Side-chain swaps in a nanobody against a DUF2007 protein

The target was a DUF2007 domain-containing protein.

Target sequence: MKYVVVFTGGWMEAQIVKGRLESVGIPALLKYEAIGKVYGLTVDGLGKVEILVPEDLKEQALEELKEDEG

Starting nanobody, numbered sequentially along the chain: QVQLVESGGGLVQAGGSLRLSCAASGSSGIFYAMGWYRQAPGKQRDFLAVINSGGSTEYADSVKGRFTISRDNAKNTAYLQMNSLKVEDTAVYYCAANENVRTLRLYWGQGTQVTVSS

The two are predicted to dock like this:
Amino acid sequence: MKYVVVFTGGWMEAQIVKGRLESVGIPALLKYEAIGKVYGLTVDGLGKVEILVPEDLKEQALEELKEDEG
Amino acid sequence: QVQLVESGGGLVQAGGSLRLSCAASGSSGIFYAMGWYRQAPGKQRDFLAVINSGGSTEYADSVKGRFTISRDNAKNTAYLQMNSLKVEDTAVYYCAANENVRTLRLYWGQGTQVTVSS
């Protein structure tokens, strides 16, 4: 199963996005900056978090992330 | 309206401990995620820790092992236990919260000053 990135952002925002995708049945993987990987990754020095979903769910995931604040 | 109020900041000697509290109000339910950030003068705001409503936590490497985040869902309150404090931990500490996963909005508190002297 091939996974694709649908979100890149800060640590707290990534936890929210993961929870949102999982609440509608979309599996989400978080890819954290590993300790020791520092080149070109973030402005804040803590790395950035990418959220990956199965490729066949990419469009559904992107649509889910467009929803307005509730 | 959602409001976050931090407390527990102050002056402490290096090697000491402080516990910060963040009381959240203005939501009809449990906040999905609560977290802590800090900002030292002239620096960007840095992530420290986050806890979700189920109790799962994540920490920045710079504070792992020294800081512990926890929450009391009945009180909509998050805590940051800070041990083995260093002068470089001096900053304004901000609480952040997300109401639920249907929004990506973060609410922020006003900040509480923590000053660590040697």

Nothing was measured in a laboratory; the structures and the effects of the swaps were all computed predictions.

The first design swapped E to H at position 58, in the binder's CDR2, and was predicted to be neutral for binding. Neither the acidic side chain nor the imidazole gave a reliably placed complex, so there were no contacts to compare. The starting sequence remained the running best.

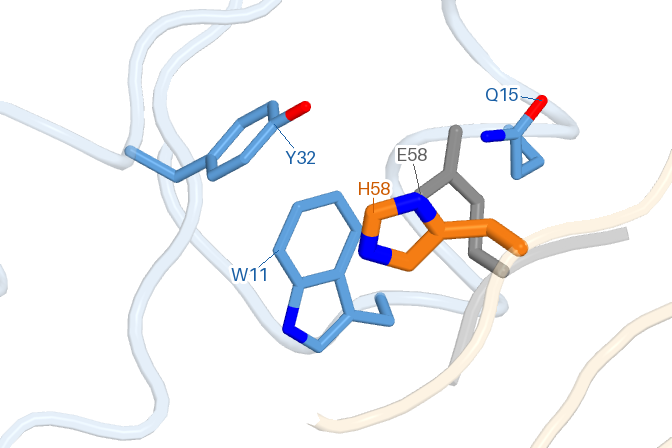
E to H at position 58, with the old side chain in gray, the new in orange, and target W11, Q15 and Y32 in blue. Each close-up shows one of several predicted models, with close polar atoms joined by dashes; the text follows the consensus of the predictions, so the two can differ.

The next design combined Y to F at position 59, in CDR2, with R to V at position 102 and L to N at position 106, in CDR3. In the prediction it looked like a step backward. Placement on the target was uncertain before and after, leaving the decline unexplained.

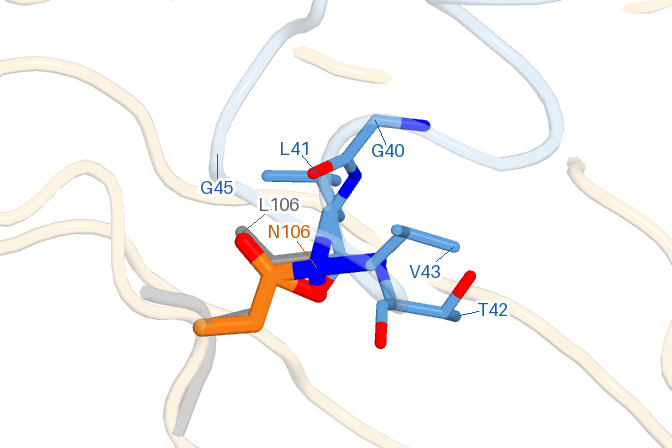
L to N at position 106 near target G40, L41, T42 and V43, with the old binder laid onto the new pose.

Swapping Y to R at position 32, in CDR1, and A to M at position 96, in CDR3, gave a weaker predicted binder than the running best. Again no dependable complex emerged to show why, and the starting sequence was retained.

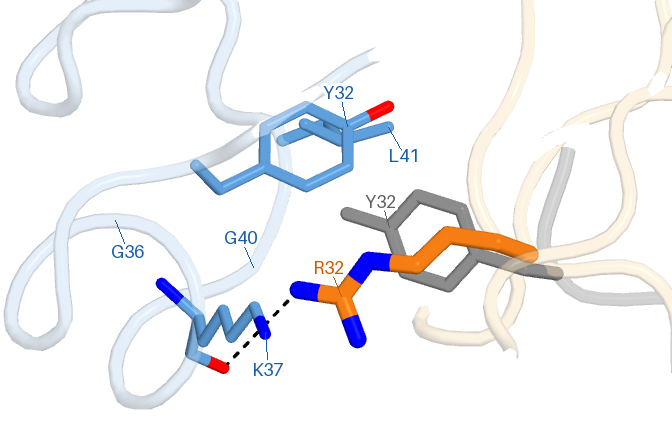
Y to R at binder position 32 near target Y32, G36 and K37, with the old binder laid onto the new pose.

Together, A to R at position 33, A to Y at position 97 and L to I at position 104 were predicted to be highly beneficial for binding. The nanobody now took up a defined position. In CDR3, I104 lay against target F7, E13, V17 and D68, and its backbone hydrogen-bonded to that aspartate. Binder R33, in CDR1, grazed target M12, Q15 and I16, while Y97 just reached target M12. Isoleucine's branching may have suited this partly hydrophobic patch, but no swap could be credited alone. All three entered the running best.

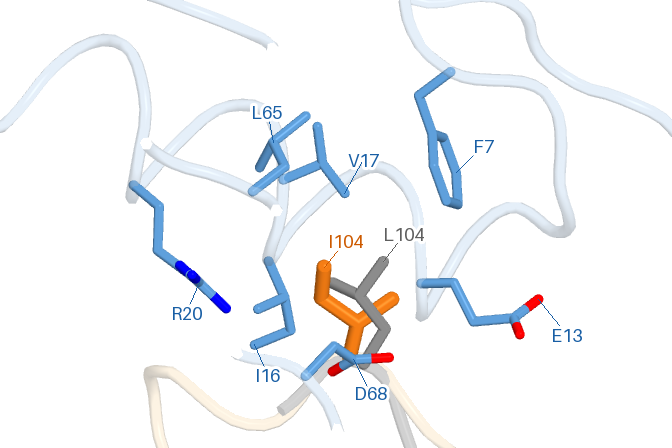
L to I at position 104 among target F7, E13, I16, V17 and D68.

The design with I to L at position 104 and L to Y at position 106 looked, as modelled, like a large step backward. Binder I104 had occupied the patch around target V17, and L106 had rested on target M12 and E13; now the binding mode was uncertain. Altered branching, the bulkier ring or both may have spoiled the fit.

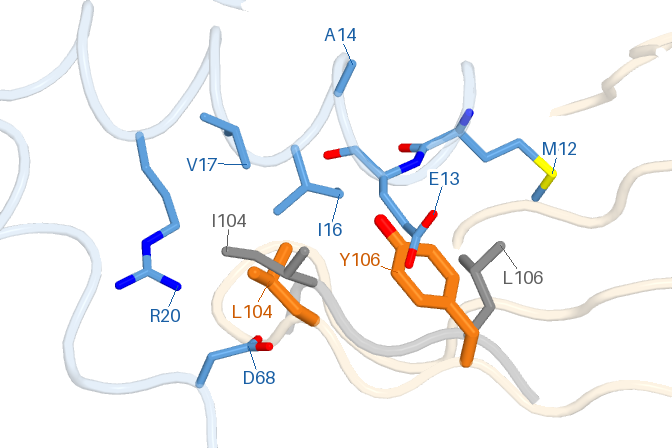
I to L at position 104 and L to Y at position 106, overlaid on the earlier pose near target M12, E13 and V17.

The swaps R to F at position 33 and L to I at position 106 sharply decreased predicted affinity. Both old side chains had met target M12, the arginine only lightly, and the variant had no reliable placement. The effect of losing the charge could not be separated from that of reshaping the leucine.

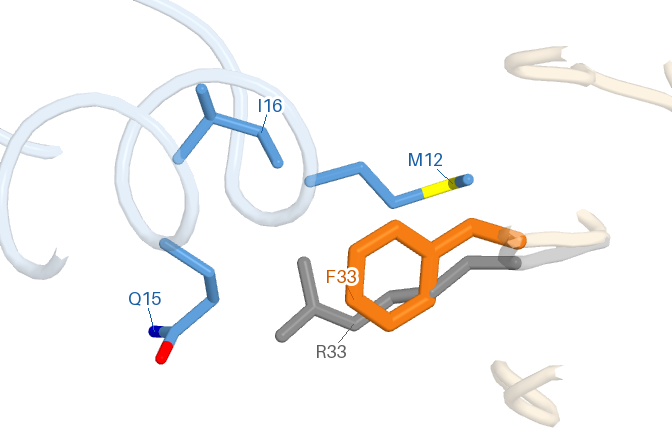
R to F at position 33, overlaid on the earlier pose near target M12, Q15 and I16.

On the current running best, E to H at position 58 was predicted to be strongly detrimental. Binder E58 had leaned on target W11, and with histidine the complex became ill-defined. That contact alone did not explain so large a loss.

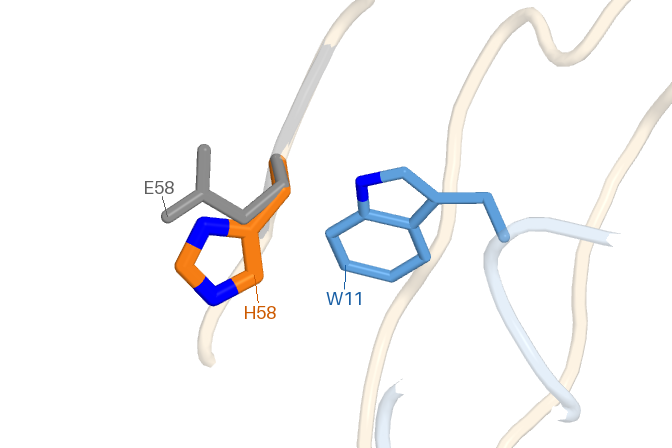
E to H at position 58, overlaid on the earlier pose beside target W11.

Pairing R to Y at position 33 with I to V at position 104 looked like a major setback in the prediction, and no clear binding mode survived. Valine, a carbon shorter, may have underfilled the space by target F7 and V17, or tyrosine may have fitted poorly where the flexible arginine had skimmed the target helix.

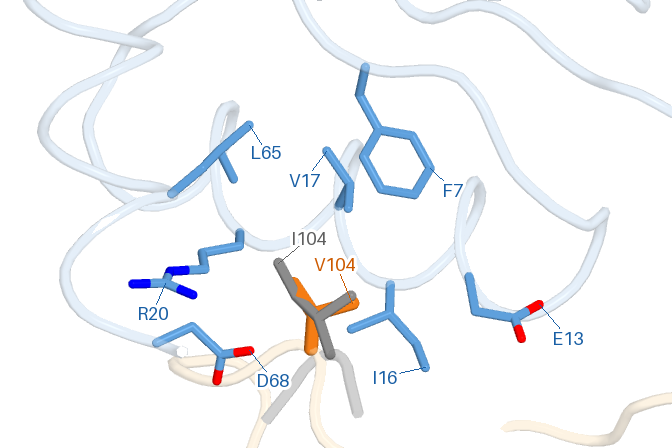
I to V at position 104 among target F7, E13, I16, V17 and D68.

The design carrying S to D at position 53 was about the same as the running best in predicted binding. Neither residue kept a steady contact with the target, so the added charge in CDR2 presumably lay outside the interface. The swap was not kept.

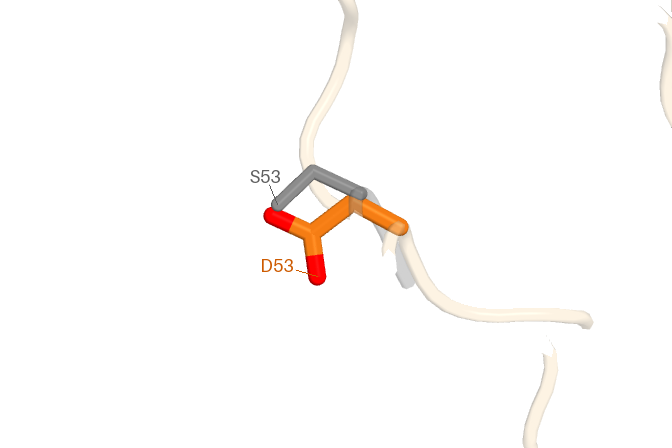
S to D at position 53, with no target residue near enough to be drawn.

Making E to H at position 58 together with Y to A at position 97 increased predicted affinity. Binder H58 kept the glutamate's contact with target W11 and added a hydrogen bond to target D44, while A97, like the tyrosine, only brushed target M12. Elsewhere, binder R33 settled against that methionine, binder N98 hydrogen-bonded to its backbone, and binder D61 met target T42. Since histidine had fared badly alongside Y97, removing the large ring may have allowed a seating that accommodated it. This became the running best.

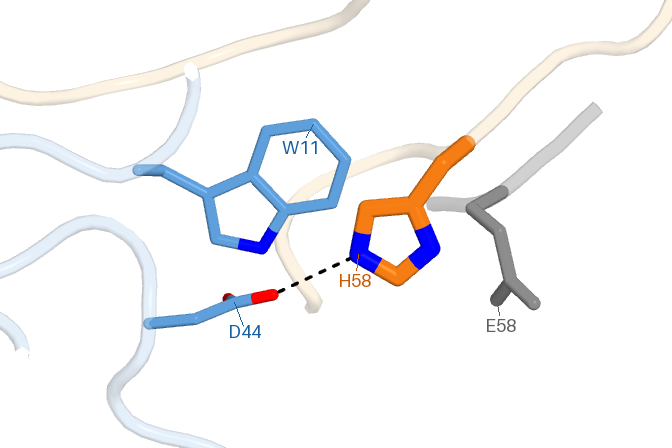
E to H at position 58 with target W11 and D44.

The swap V to Y at position 101, in CDR3, looked like a large computed step backward. Valine had only skirted target I16 and R20, yet with tyrosine the binder could not be placed reliably. A light contact evidently did not guarantee room for an aromatic ring.

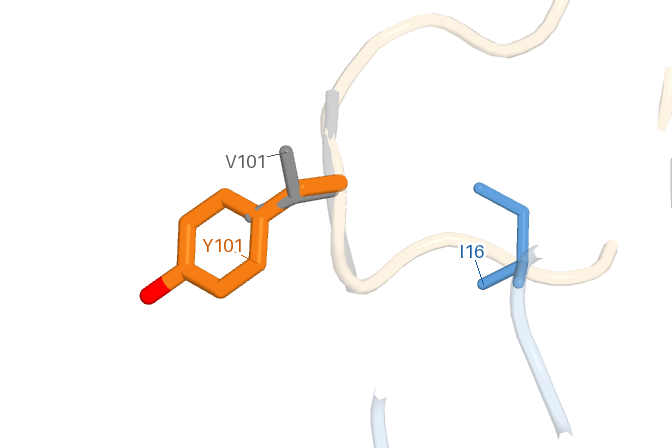
V to Y at position 101 beside target I16.

With R to S at position 33, the nanobody was a far weaker predicted binder than the running best. Arginine had lain against target M12, and serine left the complex unresolved. This isolated swap suggested that arginine's reach, and perhaps its charge, mattered here.

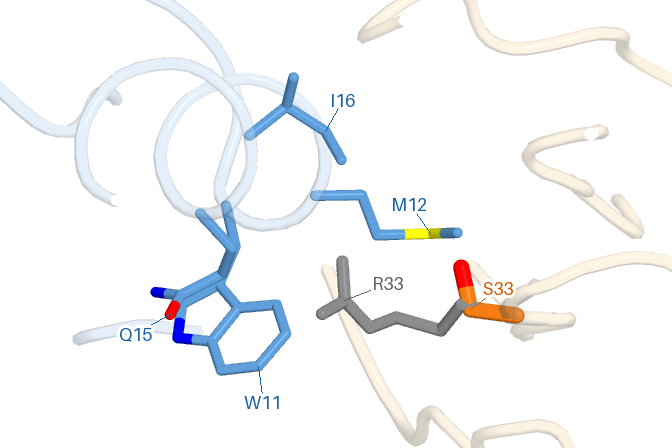
R to S at position 33, overlaid on the earlier pose near target W11, M12, Q15 and I16.

The pair H to M at position 58 and R to Y at position 102 was expected to be very detrimental to binding. Binder H58 had engaged target W11 and D44. Binder R102 had formed a salt bridge with target E64 and, despite their like charges, lain against target R20 with a backbone hydrogen bond. Losing either polar side chain could have accounted for the variant's uncertain placement.

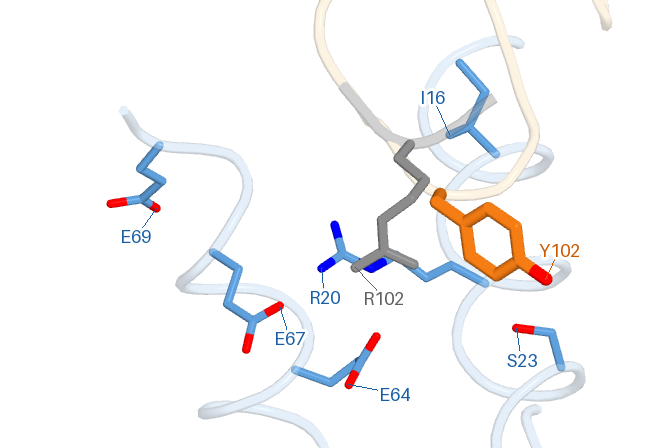
R to Y at position 102 near target I16, R20, E64 and E67.

The design with T to Y at position 103 and R to K at position 105 looked much worse in the prediction. It retained a defined complex, in which Y103 touched target D68 whereas threonine had touched target E69. Binder R105 had made a backbone hydrogen bond to target D68, but K105 held no steady contact. The hydrogen bonds from binder H58 and N98 also disappeared, suggesting a disturbance across the interface.

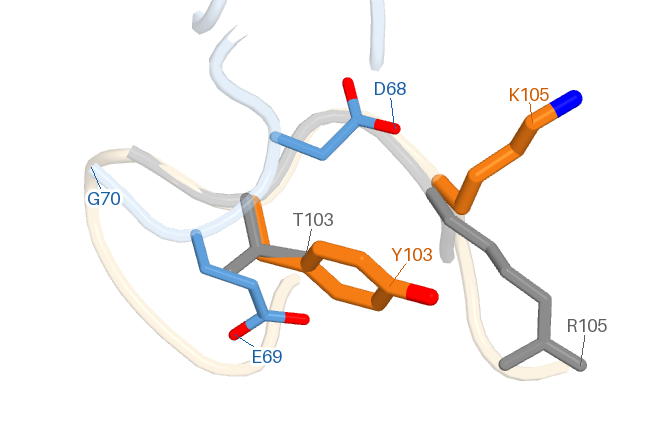
T to Y at position 103 and R to K at position 105 near target D68, E69 and G70.

Combining G to W at position 35, N to I at position 98 and I to Y at position 104 greatly decreased predicted affinity. Binder G35 had just reached target M12, N98 had bonded to that residue's backbone, and I104 had covered target F7 and V17. No trustworthy complex remained, plausibly because the large rings crowded the interface or because isoleucine lacks asparagine's amide.

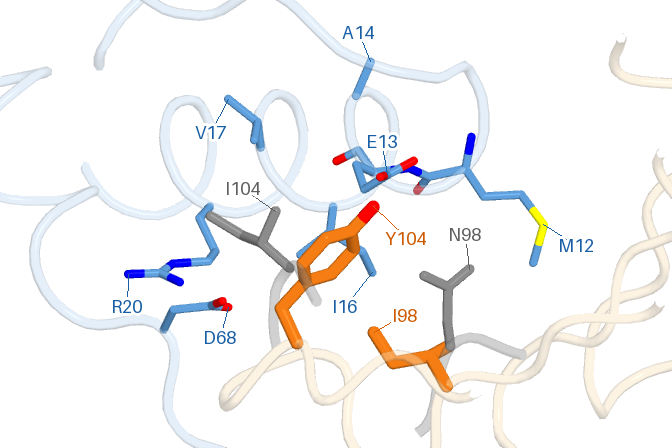
I to Y at position 104 and N to I at position 98, overlaid on the earlier pose near target M12, I16 and V17.

The swaps G to R at position 35 and N to S at position 98 were predicted to harm binding severely. Both original residues had bordered target M12, with N98 also contacting target I16, and the variant found no clear seat. Serine may have been too short for the hydrogen bond, or arginine too large to replace glycine.

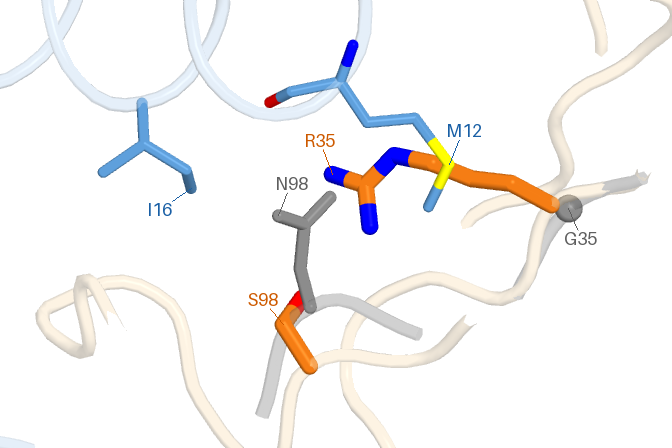
G to R at position 35 and N to S at position 98, overlaid on the earlier pose near target M12 and I16.

On its own, L to I at position 106 looked like a large step backward in modelled binding. Leucine had fitted against target M12 and E13, whereas its isomer left the binding mode in doubt. With size unchanged, branching next to the backbone was the likely difficulty.

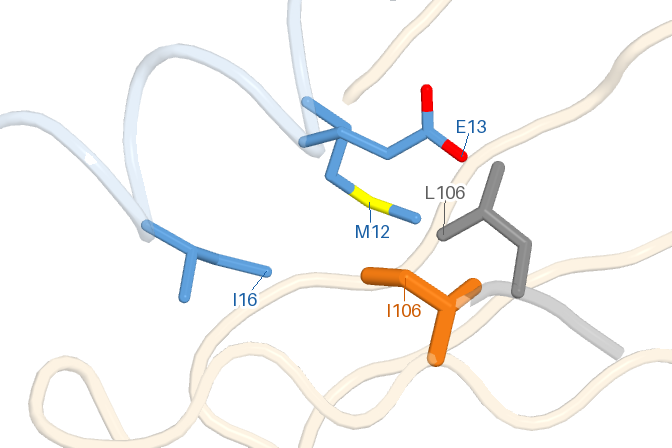
L to I at position 106, overlaid on the earlier pose near target M12, E13 and I16.

The design with V to A at position 50, in CDR2, was a stronger predicted binder than the running best. Valine had contacted target W11 and M12, while alanine kept only the tryptophan. Binder R33 gained target Q15 and binder I104 gained target I16, although binder D61 left target T42. The smaller side chain may have let the target helix settle closer to the loops, and the swap was kept.

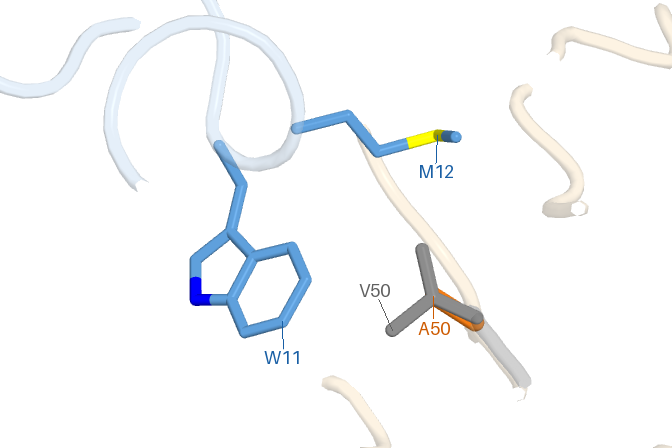
V to A at position 50 beside target W11 and M12.

That design was the best overall, differing from the start by A to R at position 33, V to A at position 50, E to H at position 58 and L to I at position 104. Its predicted binding was far better than the start's, though the interface was modelled with only moderate confidence.

Final sequence: QVQLVESGGGLVQAGGSLRLSCAASGSSGIFYRMGWYRQAPGKQRDFLAAINSGGSTHYADSVKGRFTISRDNAKNTAYLQMNSLKVEDTAVYYCAANENVRTIRLYWGQGTQVTVSS

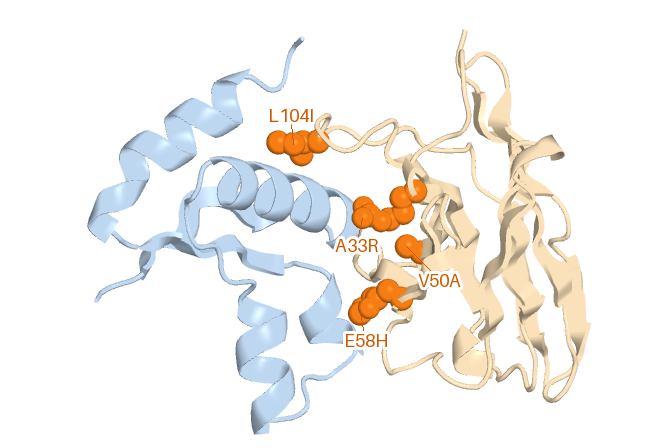
The final complex, with the target pale blue, the binder pale orange and the side chains that differ from the start as orange spheres.

The predictions favored a binder that closely enclosed target W11, M12 and I16. Binder F47, A50 and H58 surrounded the tryptophan, which in the final complex was the histidine's hydrogen-bond partner. Binder R33, Y37, F47, A96, N98 and L106 gathered around the methionine, with Y37 and N98 bonding to its backbone, and binder Y32 helped cover target I16. Alongside, binder I104 spanned the patch at target F7, V17 and D68, and binder R102 paired with target E64.

Single swaps supported a long arginine at binder position 33, a small alanine at 50, valine over tyrosine at 101 and leucine over isoleucine at 106. Histidine at 58 was favored only together with the return to alanine at 97. Support for G35, N98, R102, T103, I104 and R105 in the binder came from combined swaps and was less certain. The predictions generally disfavored new bulky rings in the established interface and the loss of its polar partners, and even a swap between isomers could undo the modelled fit.